Redesigning a nanobody against a bacterial DUF2793 domain-containing protein

The site on this bacterial DUF2793 domain-containing protein posed the problem of a mixed surface. Its strands and loops set a tyrosine, prolines and alanines among small polar side chains and an aspartate, so a binder had to cover nonpolar patches while accommodating groups that would otherwise bond to water. All structures and binding outcomes described here were computed, and none was measured.

Target sequence: MVTRIPNAAALARCNAQVDRLDAGTGPGYIELRSGTQPAFGDAPATGMVLVTIPLQTPAFGDAVDQSPGARATLNGVPSANASAAGTAGWFRAYDGDANPVQDGAISVAGGGGEMEIDNLAISANALVTITSWNVDELESA

Starting nanobody: EVQLVESGGGVVQPGGSLRLSCVASRISLGGYLIAWYRQTPGNQRDWLATIFSYDLPSYADSVKGRFTVSRDNAKNTVYLQMNSLRPEDTALYYCRDLRYDYWGQGTLVTVSS

Here is the predicted structure of the unmutated complex.
Amino acid sequence: MVTRIPNAAALARCNAQVDRLDAGTGPGYIELRSGTQPAFGDAPATGMVLVTIPLQTPAFGDAVDQSPGARATLNGVPSANASAAGTAGWFRAYDGDANPVQDGAISVAGGGGEMEIDNLAISANALVTITSWNVDELESA
Amino acid sequence: EVQLVESGGGVVQPGGSLRLSCVASRISLGGYLIAWYRQTPGNQRDWLATIFSYDLPSYADSVKGRFTVSRDNAKNTVYLQMNSLRPEDTALYYCRDLRYDYWGQGTLVTVSS
Repeated sequence: MVTRIPNAAALARCNAQVDRLDAGTGPGYIELRSGTQPAFGDAPATGMVLVTIPLQTPAFGDAVDQSPGARATLNGVPSANASAAGTAGWFRAYDGDANPVQDGAISVAGGGGEMEIDNLAISANALVTITSWNVDELESA
Repeated sequence: EVQLVESGGGVVQPGGSLRLSCVASRISLGGYLIAWYRQTPGNQRDWLATIFSYDLPSYADSVKGRFTVSRDNAKNTVYLQMNSLRPEDTALYYCRDLRYDYWGQGTLVTVSS
């Protein structure tokens, strides 16, 4: 059995997910971390924080039809200097009140991660740039 | 238990400046996310600024250009430098540790002629 939803529902789901980043009293942000992504979003974060990157407000553009499905795209090119050296393995994004919103994998461009950055090998004080982060909701026609 | 203590509030004339301090006990502020808020009677606390890792700041539009947040790790202190103060900046000012959700008790700033 496969759940299917129409375009309007996919757009609404996609917006609901990314709009949670803007729910806090200030801007949302991302922690890029070493180590392995936890099995669940409610699990304690693992690894070391390598860099914390503030997001714009709003963090994402409105979802658009990405037949099949819906896609929201990160606004701007968020960047920040790393506070620790390490290999970026995963990320947790938070709203402005530090409530977790979404976890995912990190890769360089073309590497298949939900979030792409310019270089996985992070040196302390290095500028780290999110080159891509799109959030997709499947449309089951 | 973590305690945050704000200080540096007082009475100042319009156009004046004040520097608020947020000092923590029992944790280092160097790696943590500290945010500043203010509150007038009968209203919710308004977010003003956050200082992120590596001293990267973010500001609300209402204070951008007038307020500056900074950190001094040697003193375990986060500062809010407030310039060009206006009567509408009169409020109780709080610092908050976002990760632990601790709040200070606040420091009063009064801007009046």

Residues are numbered sequentially along each chain, without an antibody numbering scheme. In the starting model, the binder's CDR1 and CDR2 loops lay over target strand residues Y29, P54, N81 and N125. Its framework residues Y37 and W47 met the target loop from T25 to P27, and CDR3 formed salt bridges to target D97 and E31.

Trial 1 made the substitution R96K in CDR3, where the arginine had formed the salt bridge to target D97. With R96K, the binder was expected to bind far less tightly than the starting design, which remained the running best. The variant could not be placed reliably on the target. Lysine kept the positive charge, so the longer reach of arginine, or the several hydrogen-bond donors of its guanidinium group, probably mattered.

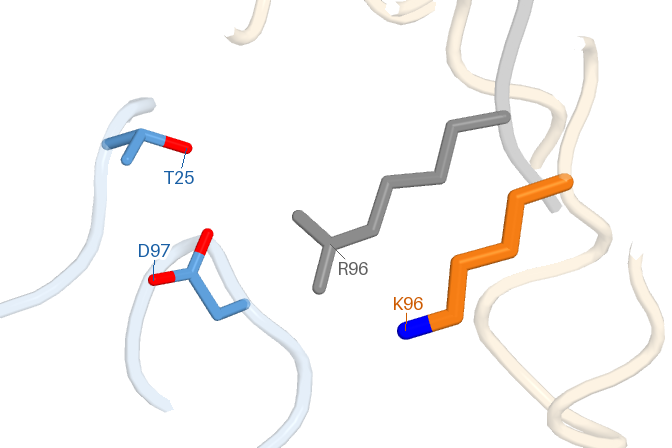
R96K near target T25 and D97, with the old side chain in gray, the new one in orange and target residues in blue. Here and below, any dashes link polar atoms that lie close in one sampled model; the text goes by what most predictions agree on, which may be fewer bonds.

Trial 2 introduced Y54F in CDR2. The tyrosine had rested against target N81 and N125 and hydrogen-bonded to the latter. The predicted interaction was essentially undisturbed, and the running best stood. Phenylalanine gave up the hydrogen bond but touched target N81, A82, S83 and N125. Either the hydroxyl had contributed little, or the wider contact made up for it.

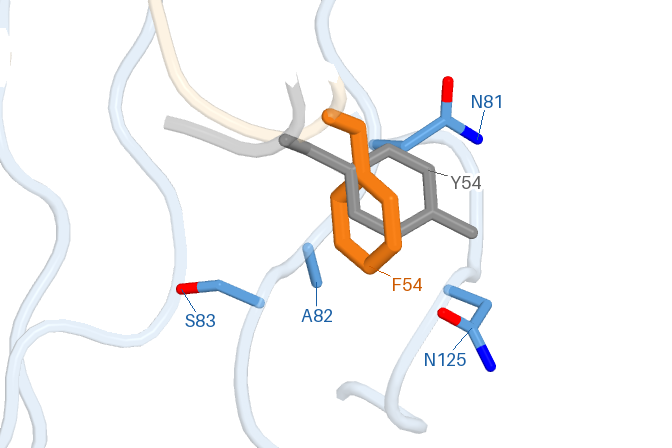
Y54F with target N81, A82, S83 and N125.

Trial 3 assessed Y32D in CDR1, at a tyrosine with no lasting contact to the target. The binder was predicted to outperform the running best, and the substitution was carried forward. The aspartate did not engage the target either, and the salt bridge from binder R99 to target E31 disappeared. The contacts did not explain the gain, though a change in loop shape was one possibility.

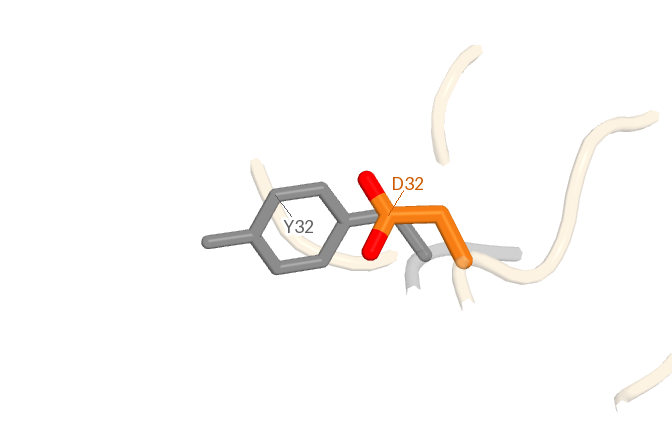
Y32D, with no target residue close enough to be drawn.

Trial 4 placed Y54V at the CDR2 tyrosine that touched target N81 and bonded to N125. With Y54V, the binder was expected to bind more tightly, and it became the running best. Valine lay against target N81 and S83, while binder F52 gained contact with target T52 and binder L56 with target A80. Since removing only the hydroxyl had been neutral, the benefit probably came from replacing the ring with a compact side chain that let CDR2 settle closer.

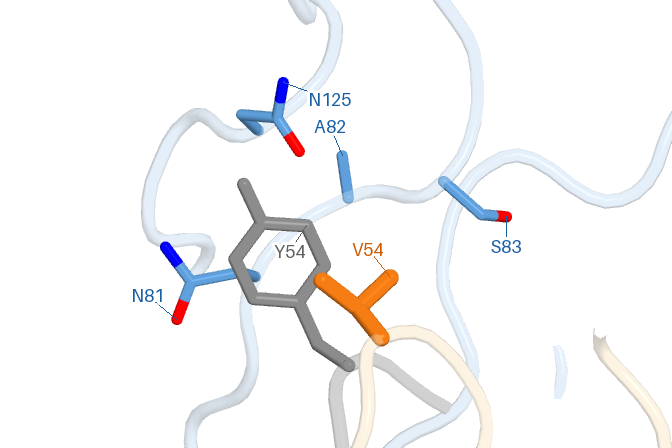
Y54V with target N81, A82, S83 and N125.

Trial 5 combined F52S, S53N and S58M in CDR2 with R96H in CDR3. Binder F52 had covered target Y29, T52 and P54, and R96 had paired with target D97. S53 had only grazed target T52 and S83, as S58 had target P27. Due to these substitutions, the predicted interaction was severely undermined, and all were dropped. No dependable binding mode emerged. Losing both an aromatic contact and a salt bridge was a plausible cause, but the four effects could not be separated.

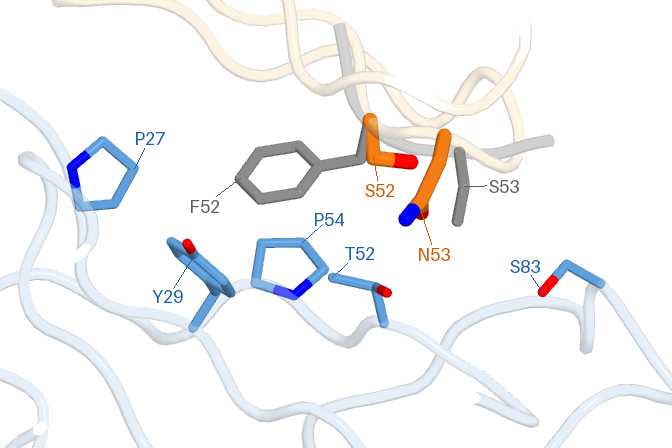
S53N and F52S, with the variant laid onto the earlier design's pose, beside target P27, Y29, T52, P54 and S83.

Trial 6 assessed F52H, S53R, V54L and S58K, all in CDR2. These replaced the phenylalanine over target Y29, T52 and P54, the valine against target N81 and S83, and the two serines at the fringe of the contact. The binder was predicted to underperform the running best by a wide margin and was set aside. Its position on the target was uncertain. A more polar ring and two long cations may have suited this uncharged patch poorly, although no single change could be blamed.

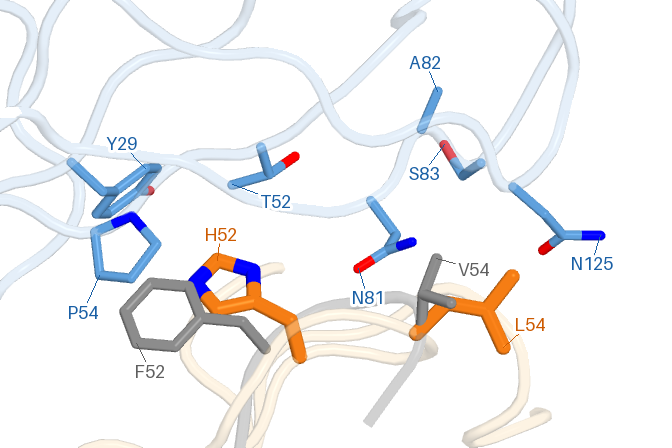
F52H and V54L, with the variant laid onto the earlier design's pose, beside target Y29, T52, P54, N81, A82, S83 and N125.

Trial 7 paired F52L, at the CDR2 ring over target Y29, T52 and P54, with L98I, at a CDR3 leucine lying against target D97. With this pair, the binder was expected to bind far less tightly, so the running best was kept. The model found no convincing arrangement for the complex. Both positions stayed hydrophobic, which suggested that shape mattered at one or both: leucine lacks a flat aromatic face, and isoleucine branches closer to the backbone.

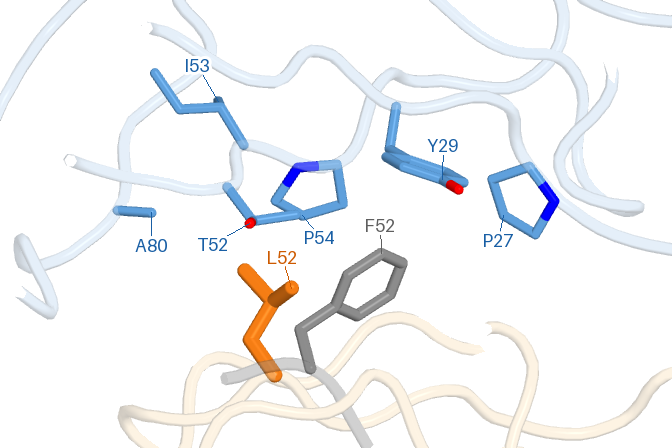
F52L with target P27, Y29, T52, I53, P54 and A80.

Trial 8 made L56Y and S58L in CDR2. The leucine had touched target P54 and A80, and the serine had just reached target P27. Due to the pair, the predicted interaction was undermined, and neither substitution was retained. Binder Y56 kept target P54 but lost A80, while L58 touched both target P27 and P54. The added bulk may have propped the loop away from the surface, despite the extra contact with the prolines.

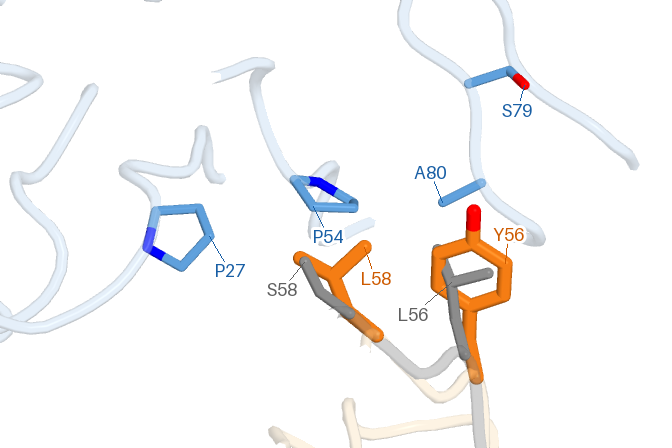
L56Y and S58L with target P27, P54, S79 and A80.

Trial 9 assessed R99T in CDR3, where the arginine had held no persistent target contact since Y32D. The binder was predicted to fall far short of the running best, and the arginine stayed. The variant had no well-defined placement. Direct contacts did not account for this, but R99 may have supported the CDR3 conformation or supplied useful charge near an acidic target.

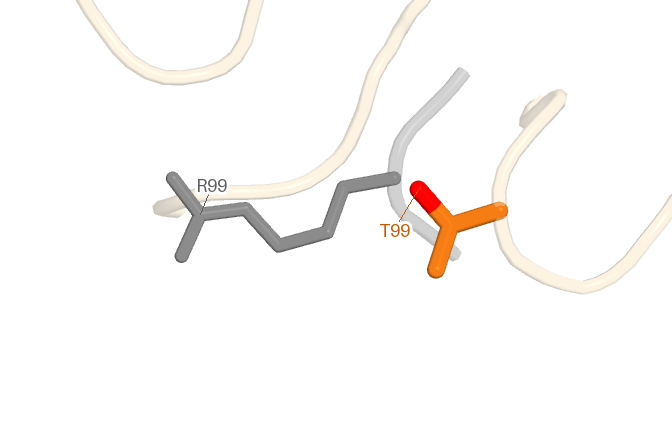
R99T, with no target residue close enough to be drawn.

Trial 10 introduced D55N at a CDR2 aspartate that did not consistently touch the target. With D55N, the binder was expected to bind about as tightly, and the running best was unchanged. The asparagine also stayed clear of the target, so the negative charge appeared to matter little in this design.

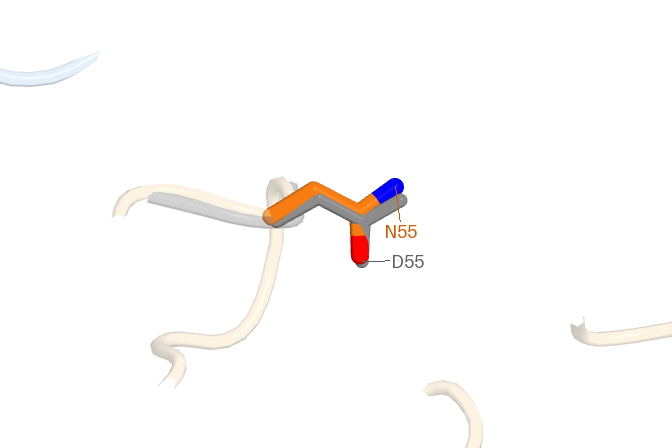
D55N, with no target residue close enough to be drawn.

Trial 11 made L98K at the CDR3 leucine that leaned on target D97. Due to L98K, the predicted interaction was badly undermined, and the leucine was kept. The complex could not be modelled with confidence. Although a lysine beside an aspartate might seem attractive, this position probably needed the shape and nonpolar surface of leucine more than another charge.

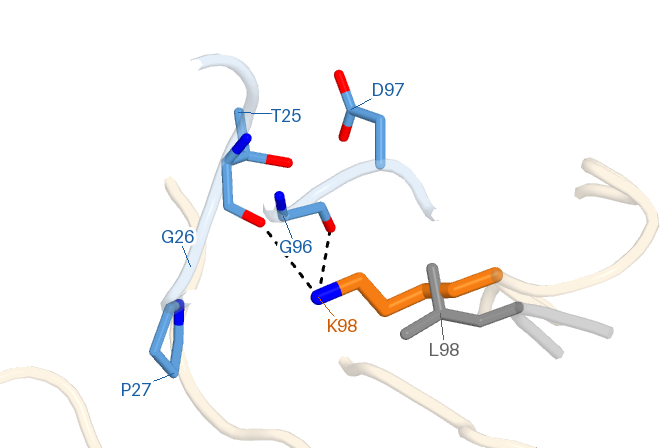
L98K with target T25, G26, P27, G96 and D97.

Trial 12 assessed G30S, G31F and L33V in CDR1 together with S53G in CDR2. Neither glycine had engaged the target, L33 had touched target Y29 and T52, and S53 had brushed target T52 and S83. The binder was predicted to outperform the running best, and all four substitutions were carried forward. Binder F31 now lay against target S83, V33 kept only target Y29, G53 skimmed target T52, and S30 remained out of contact. Binder F52 extended to target P27 and L98 to target A98, while Y37 lost its hydrogen bond and packing with target T25. The new ring and two smaller side chains may have improved the fit, but the credit belonged to the set.

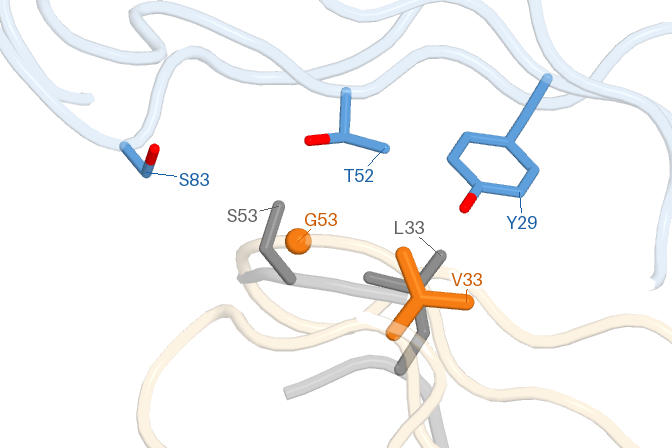
L33V and S53G with target Y29, T52 and S83.

Trial 13 made L56A and S58A in CDR2, replacing the leucine against target P54 and A80 and the serine at the edge of target P27. With both alanines, the binder was expected to bind more tightly, and it became the running best. Binder A56 retained target P54, and A58 settled against target P27. Binder Y37 recovered its hydrogen bond and packing with target T25, and D55 gained a hydrogen bond to target N81. Together with the larger pair in trial 8, this suggested that small side chains allowed a closer approach over the prolines, though neither position was tested alone.

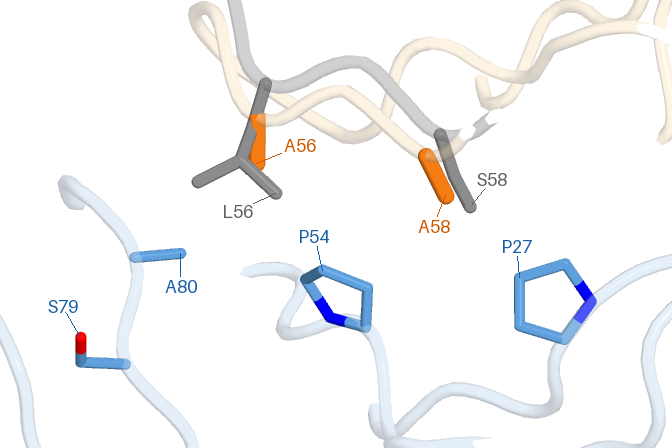
L56A and S58A with target P27, P54, S79 and A80.

Trial 14 combined F52L and D55Y in CDR2. The phenylalanine had spanned target P27, Y29, T52 and P54, and the aspartate had hydrogen-bonded to target N81. Due to these changes, the predicted interaction was heavily undermined, and both were discarded. No trustworthy complex was obtained. All four variants lacking binder F52 had fared very poorly, which pointed to a need for the ring, but each carried other changes, here a bulky replacement for a hydrogen-bond partner.

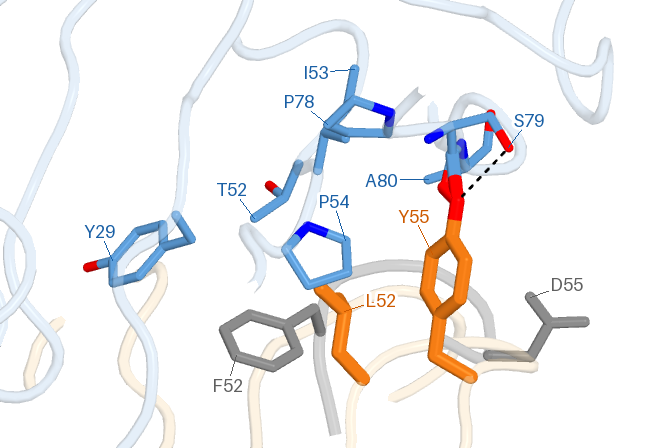
F52L and D55Y with target Y29, T52, I53, P54, P78, S79 and A80.

Trial 15 assessed R96N at the CDR3 arginine paired with target D97. The binder was predicted to underperform the running best and was not kept. Asparagine made no stable target contact, and binder Y37 and D55 lost their links to target T25 and N81. The salt bridge therefore seemed to steady the wider interface. The contacts did not explain why this loss was milder than with lysine, which had been tried in a different background.

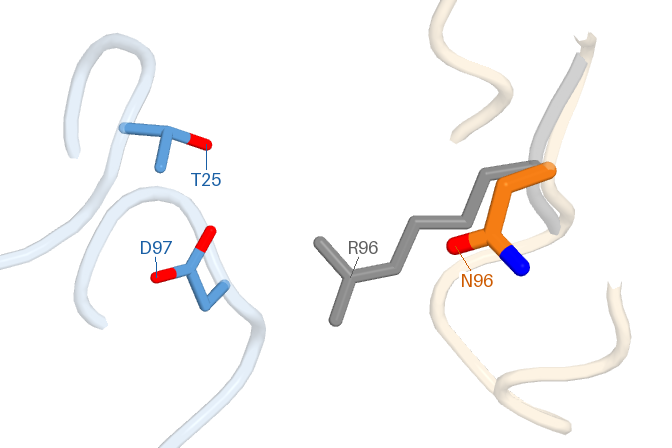
R96N with target T25 and D97.

Trial 16 paired G53E in CDR2 with L98Y in CDR3. The glycine had made only glancing contact with target T52, and the leucine had rested on target D97 and A98. With this pair, the binder was expected to bind far less tightly, and the running best stood. The modelled binder took a different pose, with E53 against target L127 and Y98 against target P54. One or both larger side chains probably could not fit the earlier arrangement.

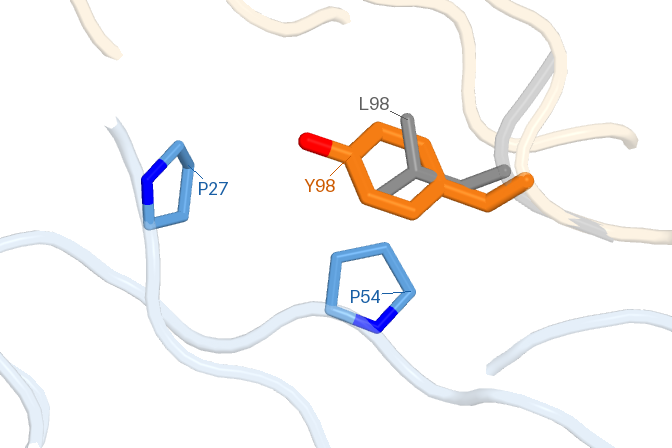
L98Y, with the old binder laid onto the new pose, beside target P27 and P54.

The best design overall came from trial 13 and carried G30S, G31F, Y32D, L33V, S53G, Y54V, L56A and S58A. It was predicted to bind far better than the start, and its interface was modelled with confidence.

Final nanobody: EVQLVESGGGVVQPGGSLRLSCVASRISLSFDVIAWYRQTPGNQRDWLATIFGVDAPAYADSVKGRFTVSRDNAKNTVYLQMNSLRPEDTALYYCRDLRYDYWGQGTLVTVSS

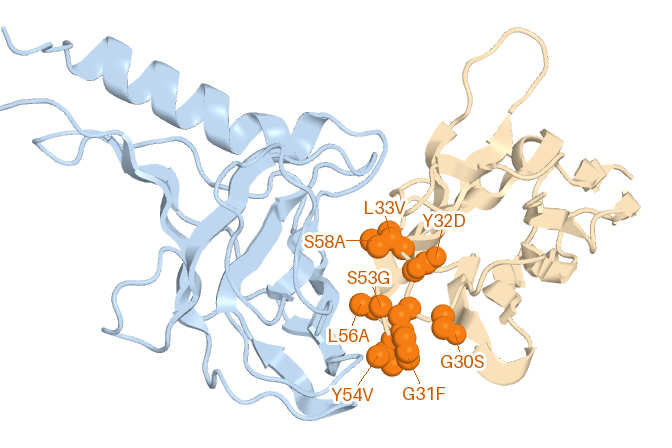
The final complex, with the target in pale blue, the binder in pale orange and side chains that differ from the start as orange spheres.

For this target, the predictions favored a phenylalanine at binder position 52 across target P27, Y29, T52 and P54, an arginine at 96 paired with target D97, and a leucine at 98 against target D97 and A98. Around these they favored compact side chains: valine at binder position 54 against target N81 and S83 and, as parts of combined changes, valine at 33, glycine at 53 and alanines at 56 and 58. Binder F31 on target S83, D55 bonded to target N81, and the unvaried framework residues Y37 and W47 on the target's T25 to P27 loop completed the interface. Binder D32 and R99 were also preferred, despite making no steady contact. The predictions argued against replacing binder R96 or L98 with lysine, against combinations that removed F52, and against adding bulk where CDR2 crossed the target's prolines.